Engineer: The target is a DUF4180 domain-containing protein from Bdellovibrionales.

Target sequence: MATNIHEYNGKKIAEITGSGIIVGAVNDAMQIMMDQSYAGVRRVIFHKSNVVDDFFDLKTRLLGDLLQKAANYKIKIAFIGDFSTIDSKSLKAFITESNQGKQTFFTETVSAALTALTKP

Starting minibinder: MSEETEEEREERIRRMMKPIIRRLKRLIREVKNEDHRQLLEIALEWAKEPLTPESVEVLLIFYRVVLRQMQ

A model of the two together, with the target as the first chain:
Amino acid sequence: MATNIHEYNGKKIAEITGSGIIVGAVNDAMQIMMDQSYAGVRRVIFHKSNVVDDFFDLKTRLLGDLLQKAANYKIKIAFIGDFSTIDSKSLKAFITESNQGKQTFFTETVSAALTALTKP
Amino acid sequence: MSEETEEEREERIRRMMKPIIRRLKRLIREVKNEDHRQLLEIALEWAKEPLTPESVEVLLIFYRVVLRQMQ
Repeated sequence: MATNIHEYNGKKIAEITGSGIIVGAVNDAMQIMMDQSYAGVRRVIFHKSNVVDDFFDLKTRLLGDLLQKAANYKIKIAFIGDFSTIDSKSLKAFITESNQGKQTFFTETVSAALTALTKP
Repeated sequence: MSEETEEEREERIRRMMKPIIRRLKRLIREVKNEDHRQLLEIALEWAKEPLTPESVEVLLIFYRVVLRQMQ
């Protein structure tokens, strides 16, 4: 696992990179986010390929619990990956509404994630 | 011009969320689909934590998505 720090629009963003699953449970992501928060970075990017697929099933509670905890610590999250093939109507709706907000974003590129995470 | 304290903001947000929390409790009791009930119970559990603009955004998105799936 590696952490790439971006500076975009005057904000620091931590991009988590690596091979295989990095986030297999909510606590895995929370530990990463708390480490970044301690260093003053409150915007974190995860790649979908590094997150166990169960997160992207709303009924498992994994994604929802993670996002609620992140919001409680005022941490913003972006997931980068291919979300165009999602068949779940509930997850599609969640992604669409979430992308219109300020807390959590689902994008295909790092550039889009950086833009979304730093919008006013 | 006085600033709203964090406690005053939480109280205002909780007051605004009261009807939604009441509806969550009612729906949990009445829905027949167990999957929908589980999702509604998740949202209600989150509402027990202190409410901020950030946490409410996540809660409301989840709540509205679940309601849409019940249609």

Analyst: All structures and binding effects here come from computation, not measurement.

Engineer: What does Ile20→Met/Leu39→Thr/Glu45→Gln/Leu51→Lys do to the binder?

Analyst: It is expected to hurt. The shorter, polar Thr39 loses leucine's packing against target Leu58, although Lys51 gains a hydrogen bond to target Gln68. With four mutations, no single one can be blamed.

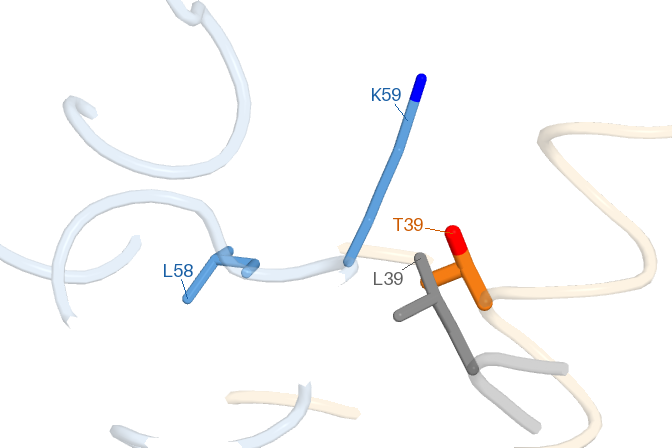
Leu39→Thr near target Leu58 and Lys59, with the old side chain gray, the new one orange and target residues blue. The close-ups each come from a single predicted structure, whose polar contacts are dashed; some don't hold up in repeat predictions, and the text doesn't count them.

Engineer: And Leu59→Ile/Phe62→Tyr/Arg64→Phe?

Analyst: Little change is expected. Tyr62 keeps the contact with target Phe94 and adds Gly64, while Phe64 gives up the salt bridge to target Glu97. These may offset each other. The starting design stays.

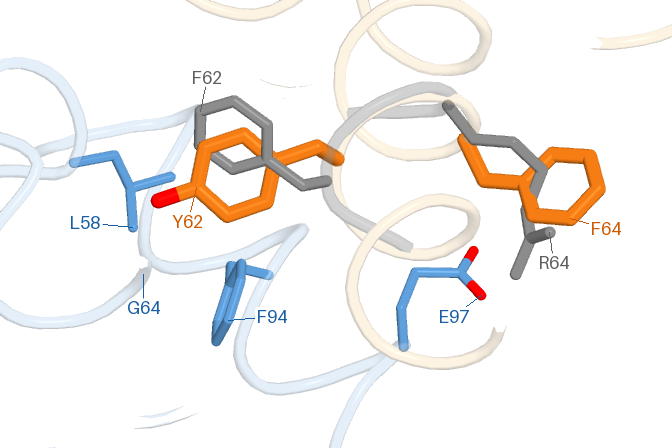
Phe62→Tyr/Arg64→Phe with target Gly64, Phe94 and Glu97.

Engineer: What about Ser55→Gln, in the third helix?

Analyst: That is expected to help greatly, and it becomes the current lead. Serine only grazes target Ala71 and Asn72, whereas glutamine packs against both, and binder Val58 now meets target Gln68. The longer side chain probably fills a gap.

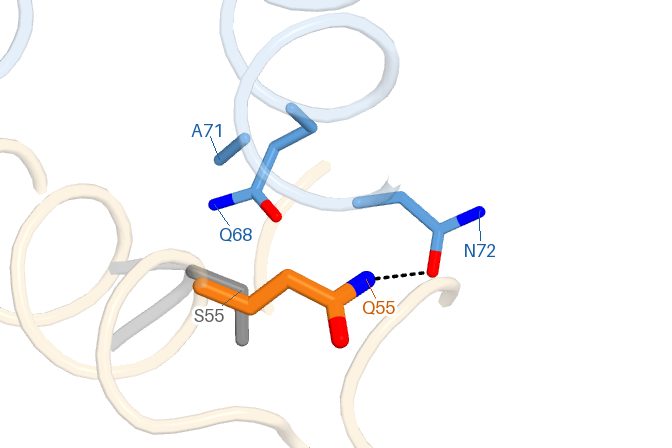
Ser55→Gln with target Gln68, Ala71 and Asn72.

Engineer: How does Leu39→Met fare, in the second helix?

Analyst: It is expected to hurt. Both residues rest on target Leu58, so the contacts don't explain why. Flexible methionine may cost more to hold in place.

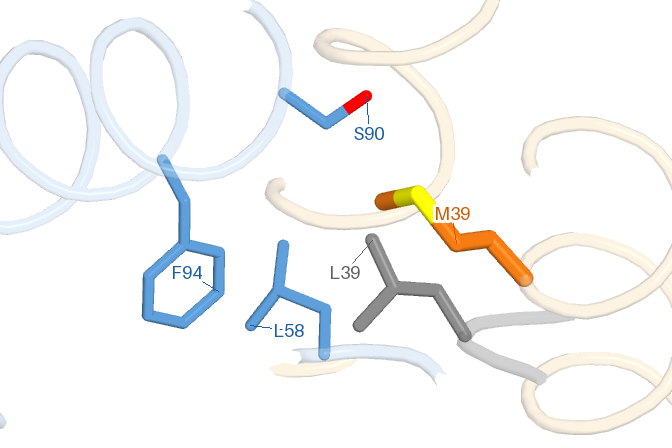
Leu39→Met with target Leu58, Ser90 and Phe94.

Engineer: Does Val65→Ile matter?

Analyst: Hardly, by prediction, so valine stays. Isoleucine keeps target Ala93 and Phe94 and also reaches Ser90. The site seems to tolerate one more carbon without rewarding it.

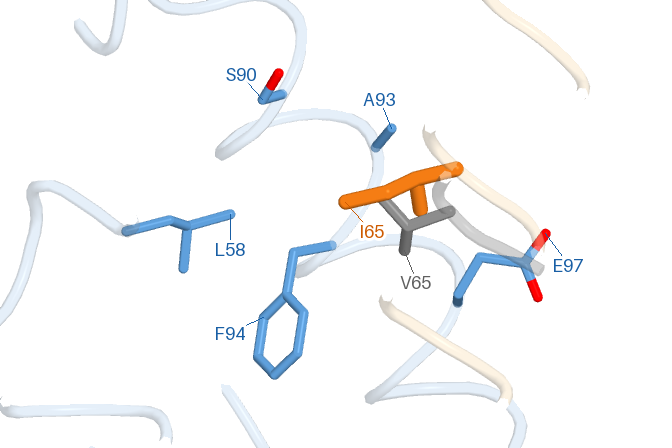
Val65→Ile with target Ser90, Ala93 and Phe94.

Engineer: What happens with Glu54→Ile?

Analyst: It is expected to hurt badly. Isoleucine still sits against target Ala71 and Gln103 but cannot form the salt bridge to Lys74. Binder Glu57 also loses its hydrogen bond to the backbone of target Lys102. The glutamate probably anchors this end of the helix.

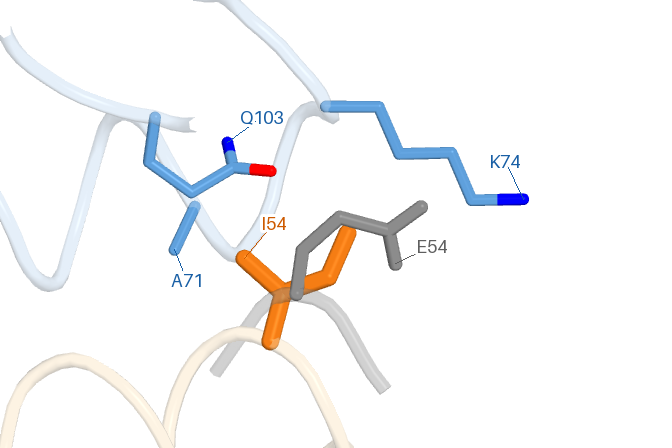
Glu54→Ile with target Ala71, Lys74 and Gln103.

Engineer: And Asp35→Ser?

Analyst: No real effect is expected, and aspartate stays. Serine largely loses touch with target Lys59, while binder Ile42 picks it up, perhaps compensating.

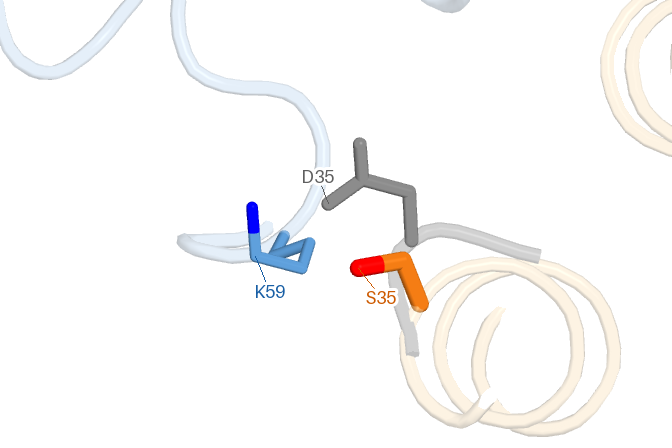
Asp35→Ser near target Lys59, with the old binder laid onto the new pose.

Engineer: What comes of Glu34→Leu/Gln55→Leu/Phe62→Asp?

Analyst: This step is expected to hurt severely, and the binder can't be placed reliably. Phe62 lies against target Gly64 and Phe94 in the current lead, so burying a charge there is a plausible cause, though not an isolated one.

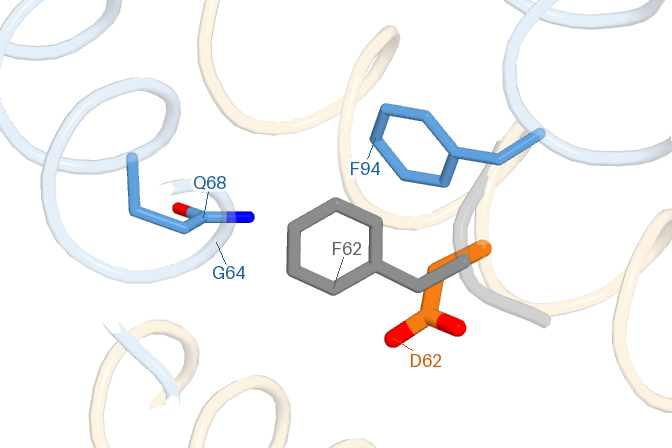
Phe62→Asp near target Gly64 and Phe94, with the variant laid onto the earlier design's pose.

Engineer: How about Gln69→Glu?

Analyst: Predicted binding holds level, so it isn't kept. Glutamate retains target Lys89 and Ser90, adding contact with Ala93 and a hydrogen bond to the Ser90 backbone. The cost of stripping water from its charge may cancel that.

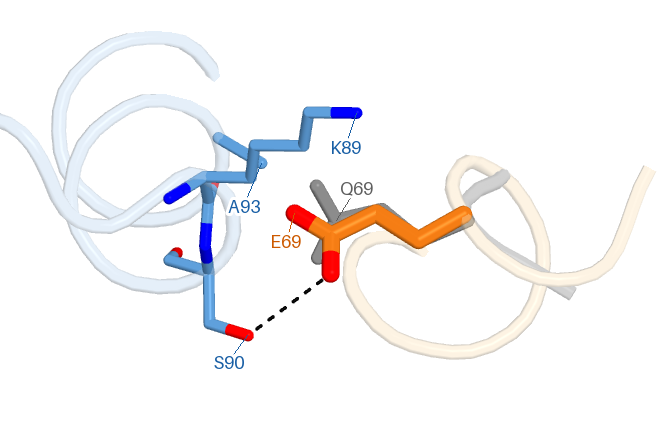
Gln69→Glu with target Lys89, Ser90 and Ala93.

Engineer: What does Trp46→Ile do?

Analyst: It is expected to be neutral, and tryptophan stays. Either residue leans on target Gln68, while nearby contacts are both gained and lost. The large ring appears dispensable.

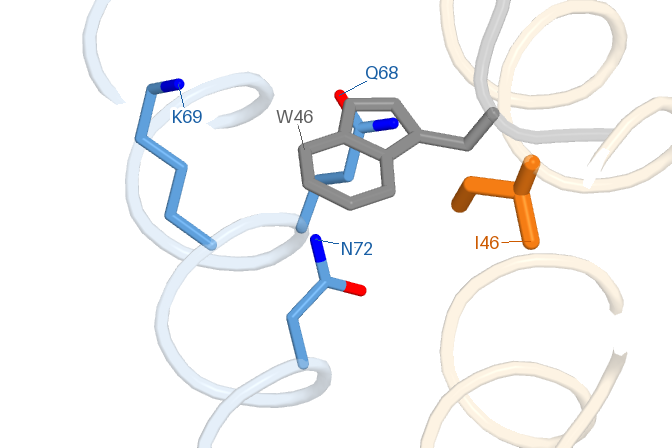
Trp46→Ile with target Gln68 and Asn72.

Engineer: And Lys18→Arg/Val58→Ile/Gln69→Leu?

Analyst: Together they are expected to help, giving a new current lead. Ile58 keeps target Leu67 and Gln68 and extends to Gln103, and binder Glu57 regains its hydrogen bond to that residue's backbone. Leu69 stays on target Lys89 and Ser90 without glutamine's hydrogen bond, and Arg18 makes no lasting contact. Fuller packing at 58 is plausible, but the credit can't be divided.

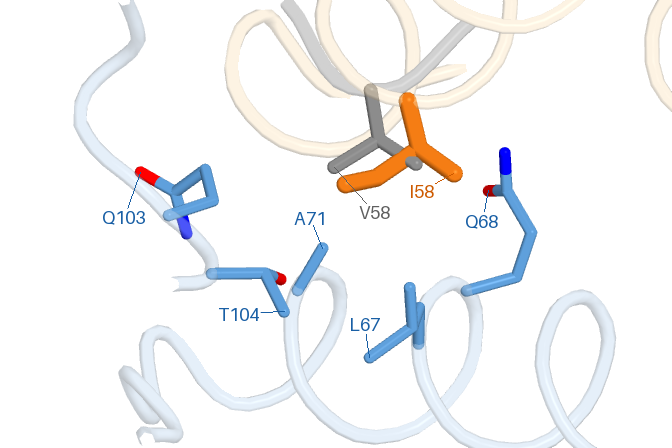
Val58→Ile with target Leu67, Gln68 and Gln103.

Engineer: What about Asn33→Asp/Glu45→Asp/Gln55→Ile?

Analyst: The combination is expected to hurt. Asp45 gains a salt bridge to target Arg61, but Ile55 gives up hydrogen bonding with target Gln68 and contact with Asn72. Binder Ile58 and Phe62 lose some packing too, which may contribute.

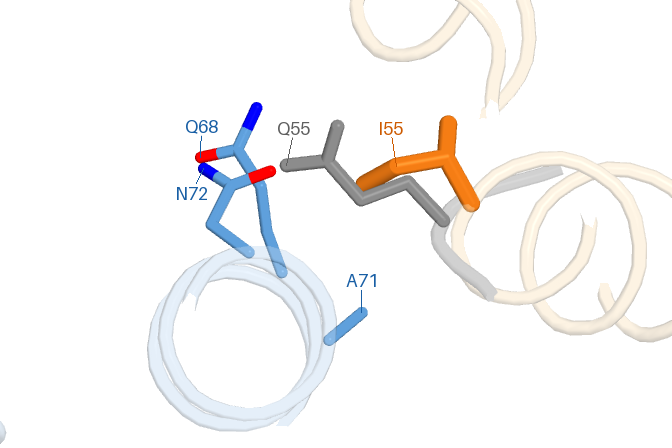
Gln55→Ile with target Gln68, Ala71 and Asn72.

Engineer: How does Glu45→Ile/Leu51→Thr/Glu54→Asp turn out?

Analyst: It is expected to hurt a great deal. Asp54 hydrogen-bonds to target Gln103 but no longer pairs with Lys74, while positions 45 and 51 remain marginal. As with Glu54→Ile, the lost bridge is a likely factor, suggesting that reach matters alongside charge.

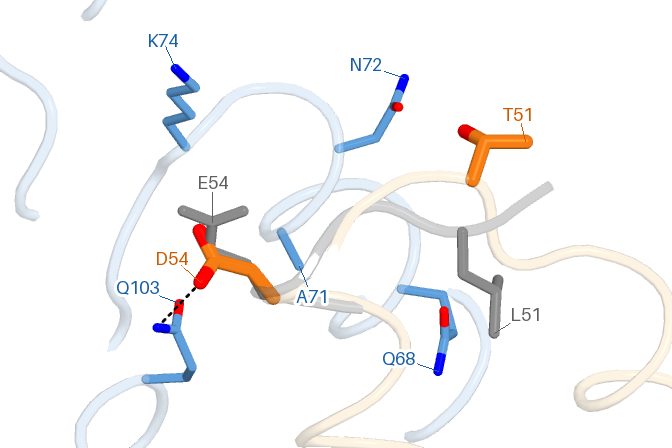
Glu54→Asp/Leu51→Thr with target Asn72, Lys74 and Gln103.

Engineer: And Leu39→Ile/Ile61→Asp/Arg64→Glu/Leu69→Tyr?

Analyst: These are expected to hurt heavily, leaving no trustworthy binding arrangement. In the current lead, Ile61 packs against target Phe94, Glu97 and Ser98, and Arg64 pairs with Glu97. Acids at both positions would plausibly repel that glutamate and spoil the hydrophobic contact.

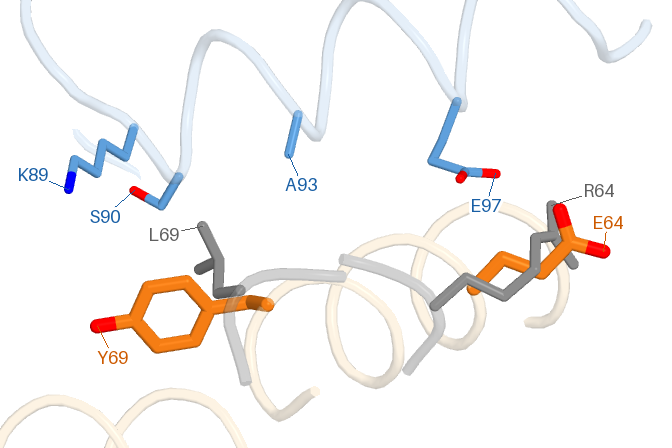
Leu69→Tyr/Arg64→Glu near target Lys89, Ser90 and Glu97, with the variant laid onto the earlier design's pose.

Engineer: What does Ile42→Thr/Glu45→Lys/Ile58→Leu/Leu59→His give?

Analyst: It is expected to hurt sharply. Thr42 loses most of its contact with target Arg61, and Lys45 brings a like charge near that arginine. Leu58 trades target Gln103 for Phe94, and binder Glu57 loses its bond to the Gln103 backbone. Any of these could contribute.

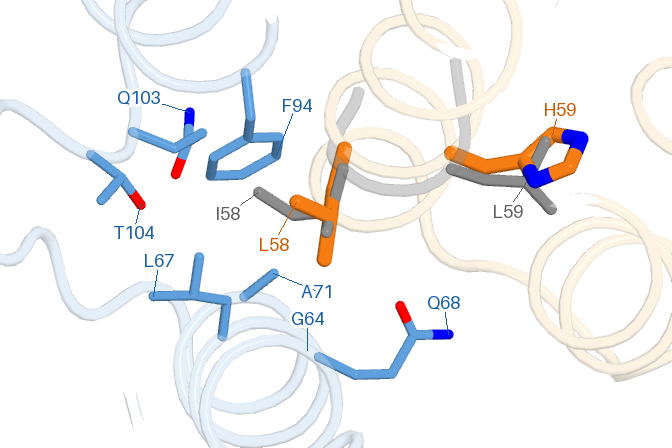
Ile58→Leu/Leu59→His with target Leu67, Gln68, Phe94 and Gln103.

Engineer: How about Glu41→Lys/Glu45→Asp/Trp46→Ile/Gln55→Ile?

Analyst: This set is expected to help, and it becomes the current lead. Asp45 forms a salt bridge with target Arg61, which Lys41 only brushes. Ile55 packs against target Gln68 and Ala71, and binder Glu49 settles onto Gln68 as the smaller Ile46 draws back. Binder Arg64 loses its bridge to target Glu97. Asp45 and Ile55 were also in an unfavorable step, so their value seems to depend on the accompanying mutations.

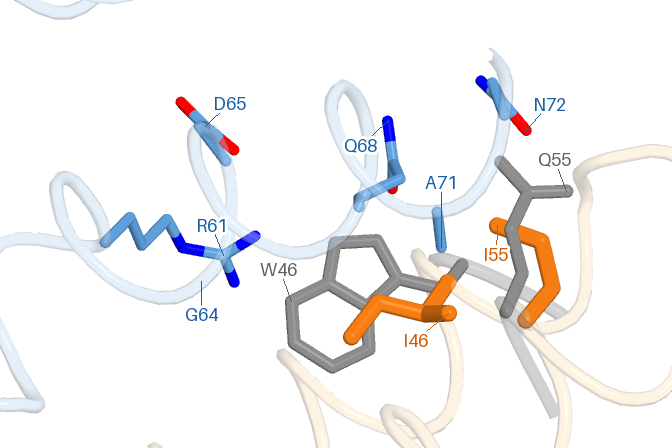
Gln55→Ile/Trp46→Ile with target Gln68, Ala71 and Asn72.

Engineer: And Thr52→Lys/Arg64→Met/Leu69→Phe?

Analyst: They are expected to hurt. Met64 still touches target Glu97 and Phe69 adds target Ala93, but binder Glu54 loses its bridge to target Lys74. The new positive charge at 52 may disturb that pair.

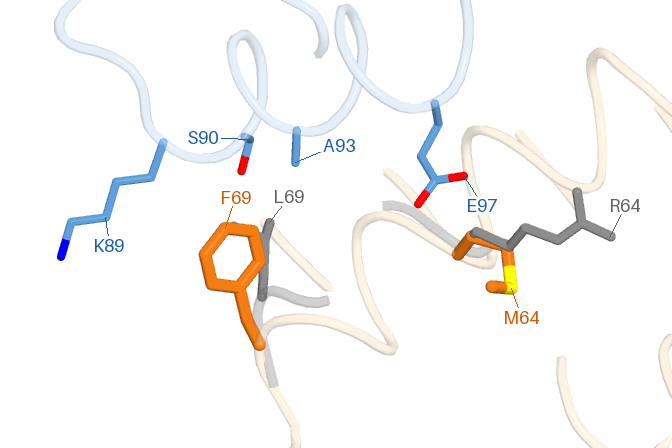
Leu69→Phe/Arg64→Met with target Lys89, Ser90, Ala93 and Glu97.

Engineer: What about Glu34→Pro/Glu49→Ile/Val56→Ala?

Analyst: The prediction barely moves, so none is kept. Ile49, in a loop, rests on target Gln68 as glutamate does, suggesting that the contact needs no charge. Positions 34 and 56 stay clear of the target.

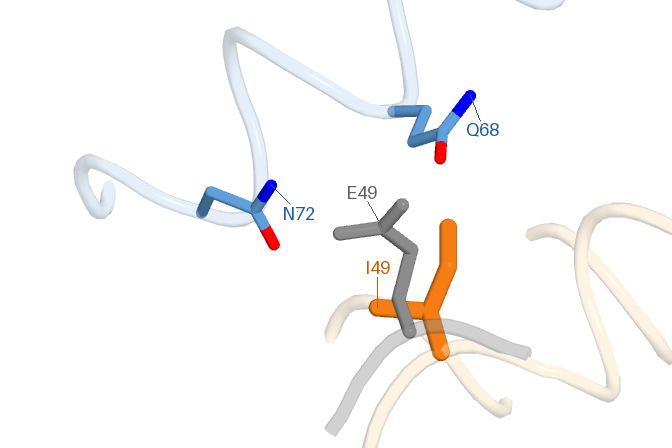
Glu49→Ile with target Gln68 and Asn72.

Engineer: What happens with Ile46→Leu/Glu57→Asp/Val65→Tyr?

Analyst: It is expected to hurt substantially. The shorter Asp57 loses the hydrogen bonds to the backbone of target Lys102 and Gln103. Leu46 packs against target Gln68, and Tyr65 adds target Leu58 and Glu97, though its bulk may crowd the site. Their separate effects are unknown.

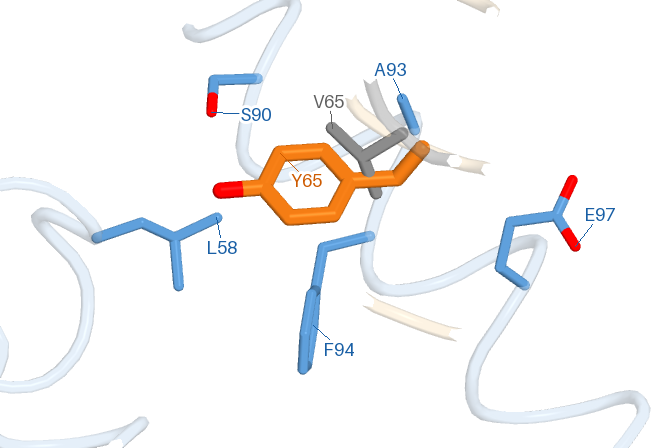
Val65→Tyr with target Leu58, Ala93, Phe94 and Glu97.

Engineer: Which design is best overall?

Analyst: The current lead, predicted to bind far better than the start, with a confidently modelled interface. Relative to the start, it carries Lys18→Arg/Glu41→Lys/Glu45→Asp/Trp46→Ile/Ser55→Ile/Val58→Ile/Gln69→Leu.

Its sequence: MSEETEEEREERIRRMMRPIIRRLKRLIREVKNEDHRQLLKIALDIAKEPLTPEIVEILLIFYRVVLRLMQ

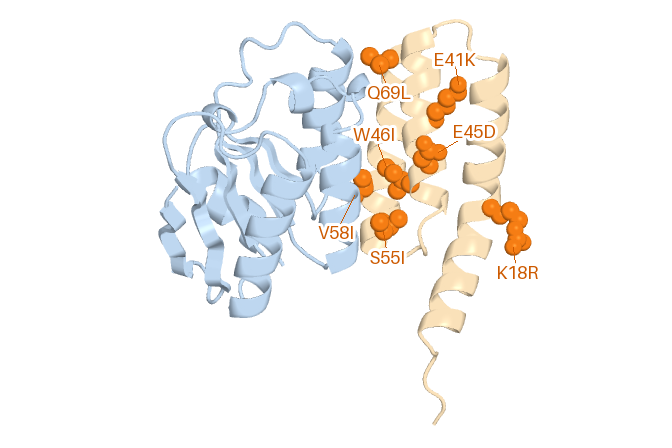
The final complex, with the target pale blue, the binder pale orange and side chains that differ from the start as orange spheres.

Engineer: So what does this target want from a binder?

Analyst: The predictions favor a third helix with a hydrophobic face and long acidic side chains at one end. Binder Ile61, Phe62 and Val65 cover target Phe94, with Ile58 against target Leu67. Binder Glu54 reaches target Lys74, and Glu57 bonds to the backbone of the target's Lys102–Gln103 loop. Position 55 favors more reach than serine toward target Ala71: glutamine, or isoleucine in the right company.

Binder Arg68 pairs with target Glu97 and Leu69 rests on target Lys89 and Ser90. On the second helix, the predictions favor Leu39 against target Leu58, and Ile42 with an acid at 45 beside target Arg61. Positions 35, 46 and 49 look more tolerant.

They disfavor replacing Glu54 or Leu39. On evidence from combined mutations only, they also argue against shortening Glu57, putting acids on the hydrophobic face, and placing lysine at 45 or 52, near the target's positive charges.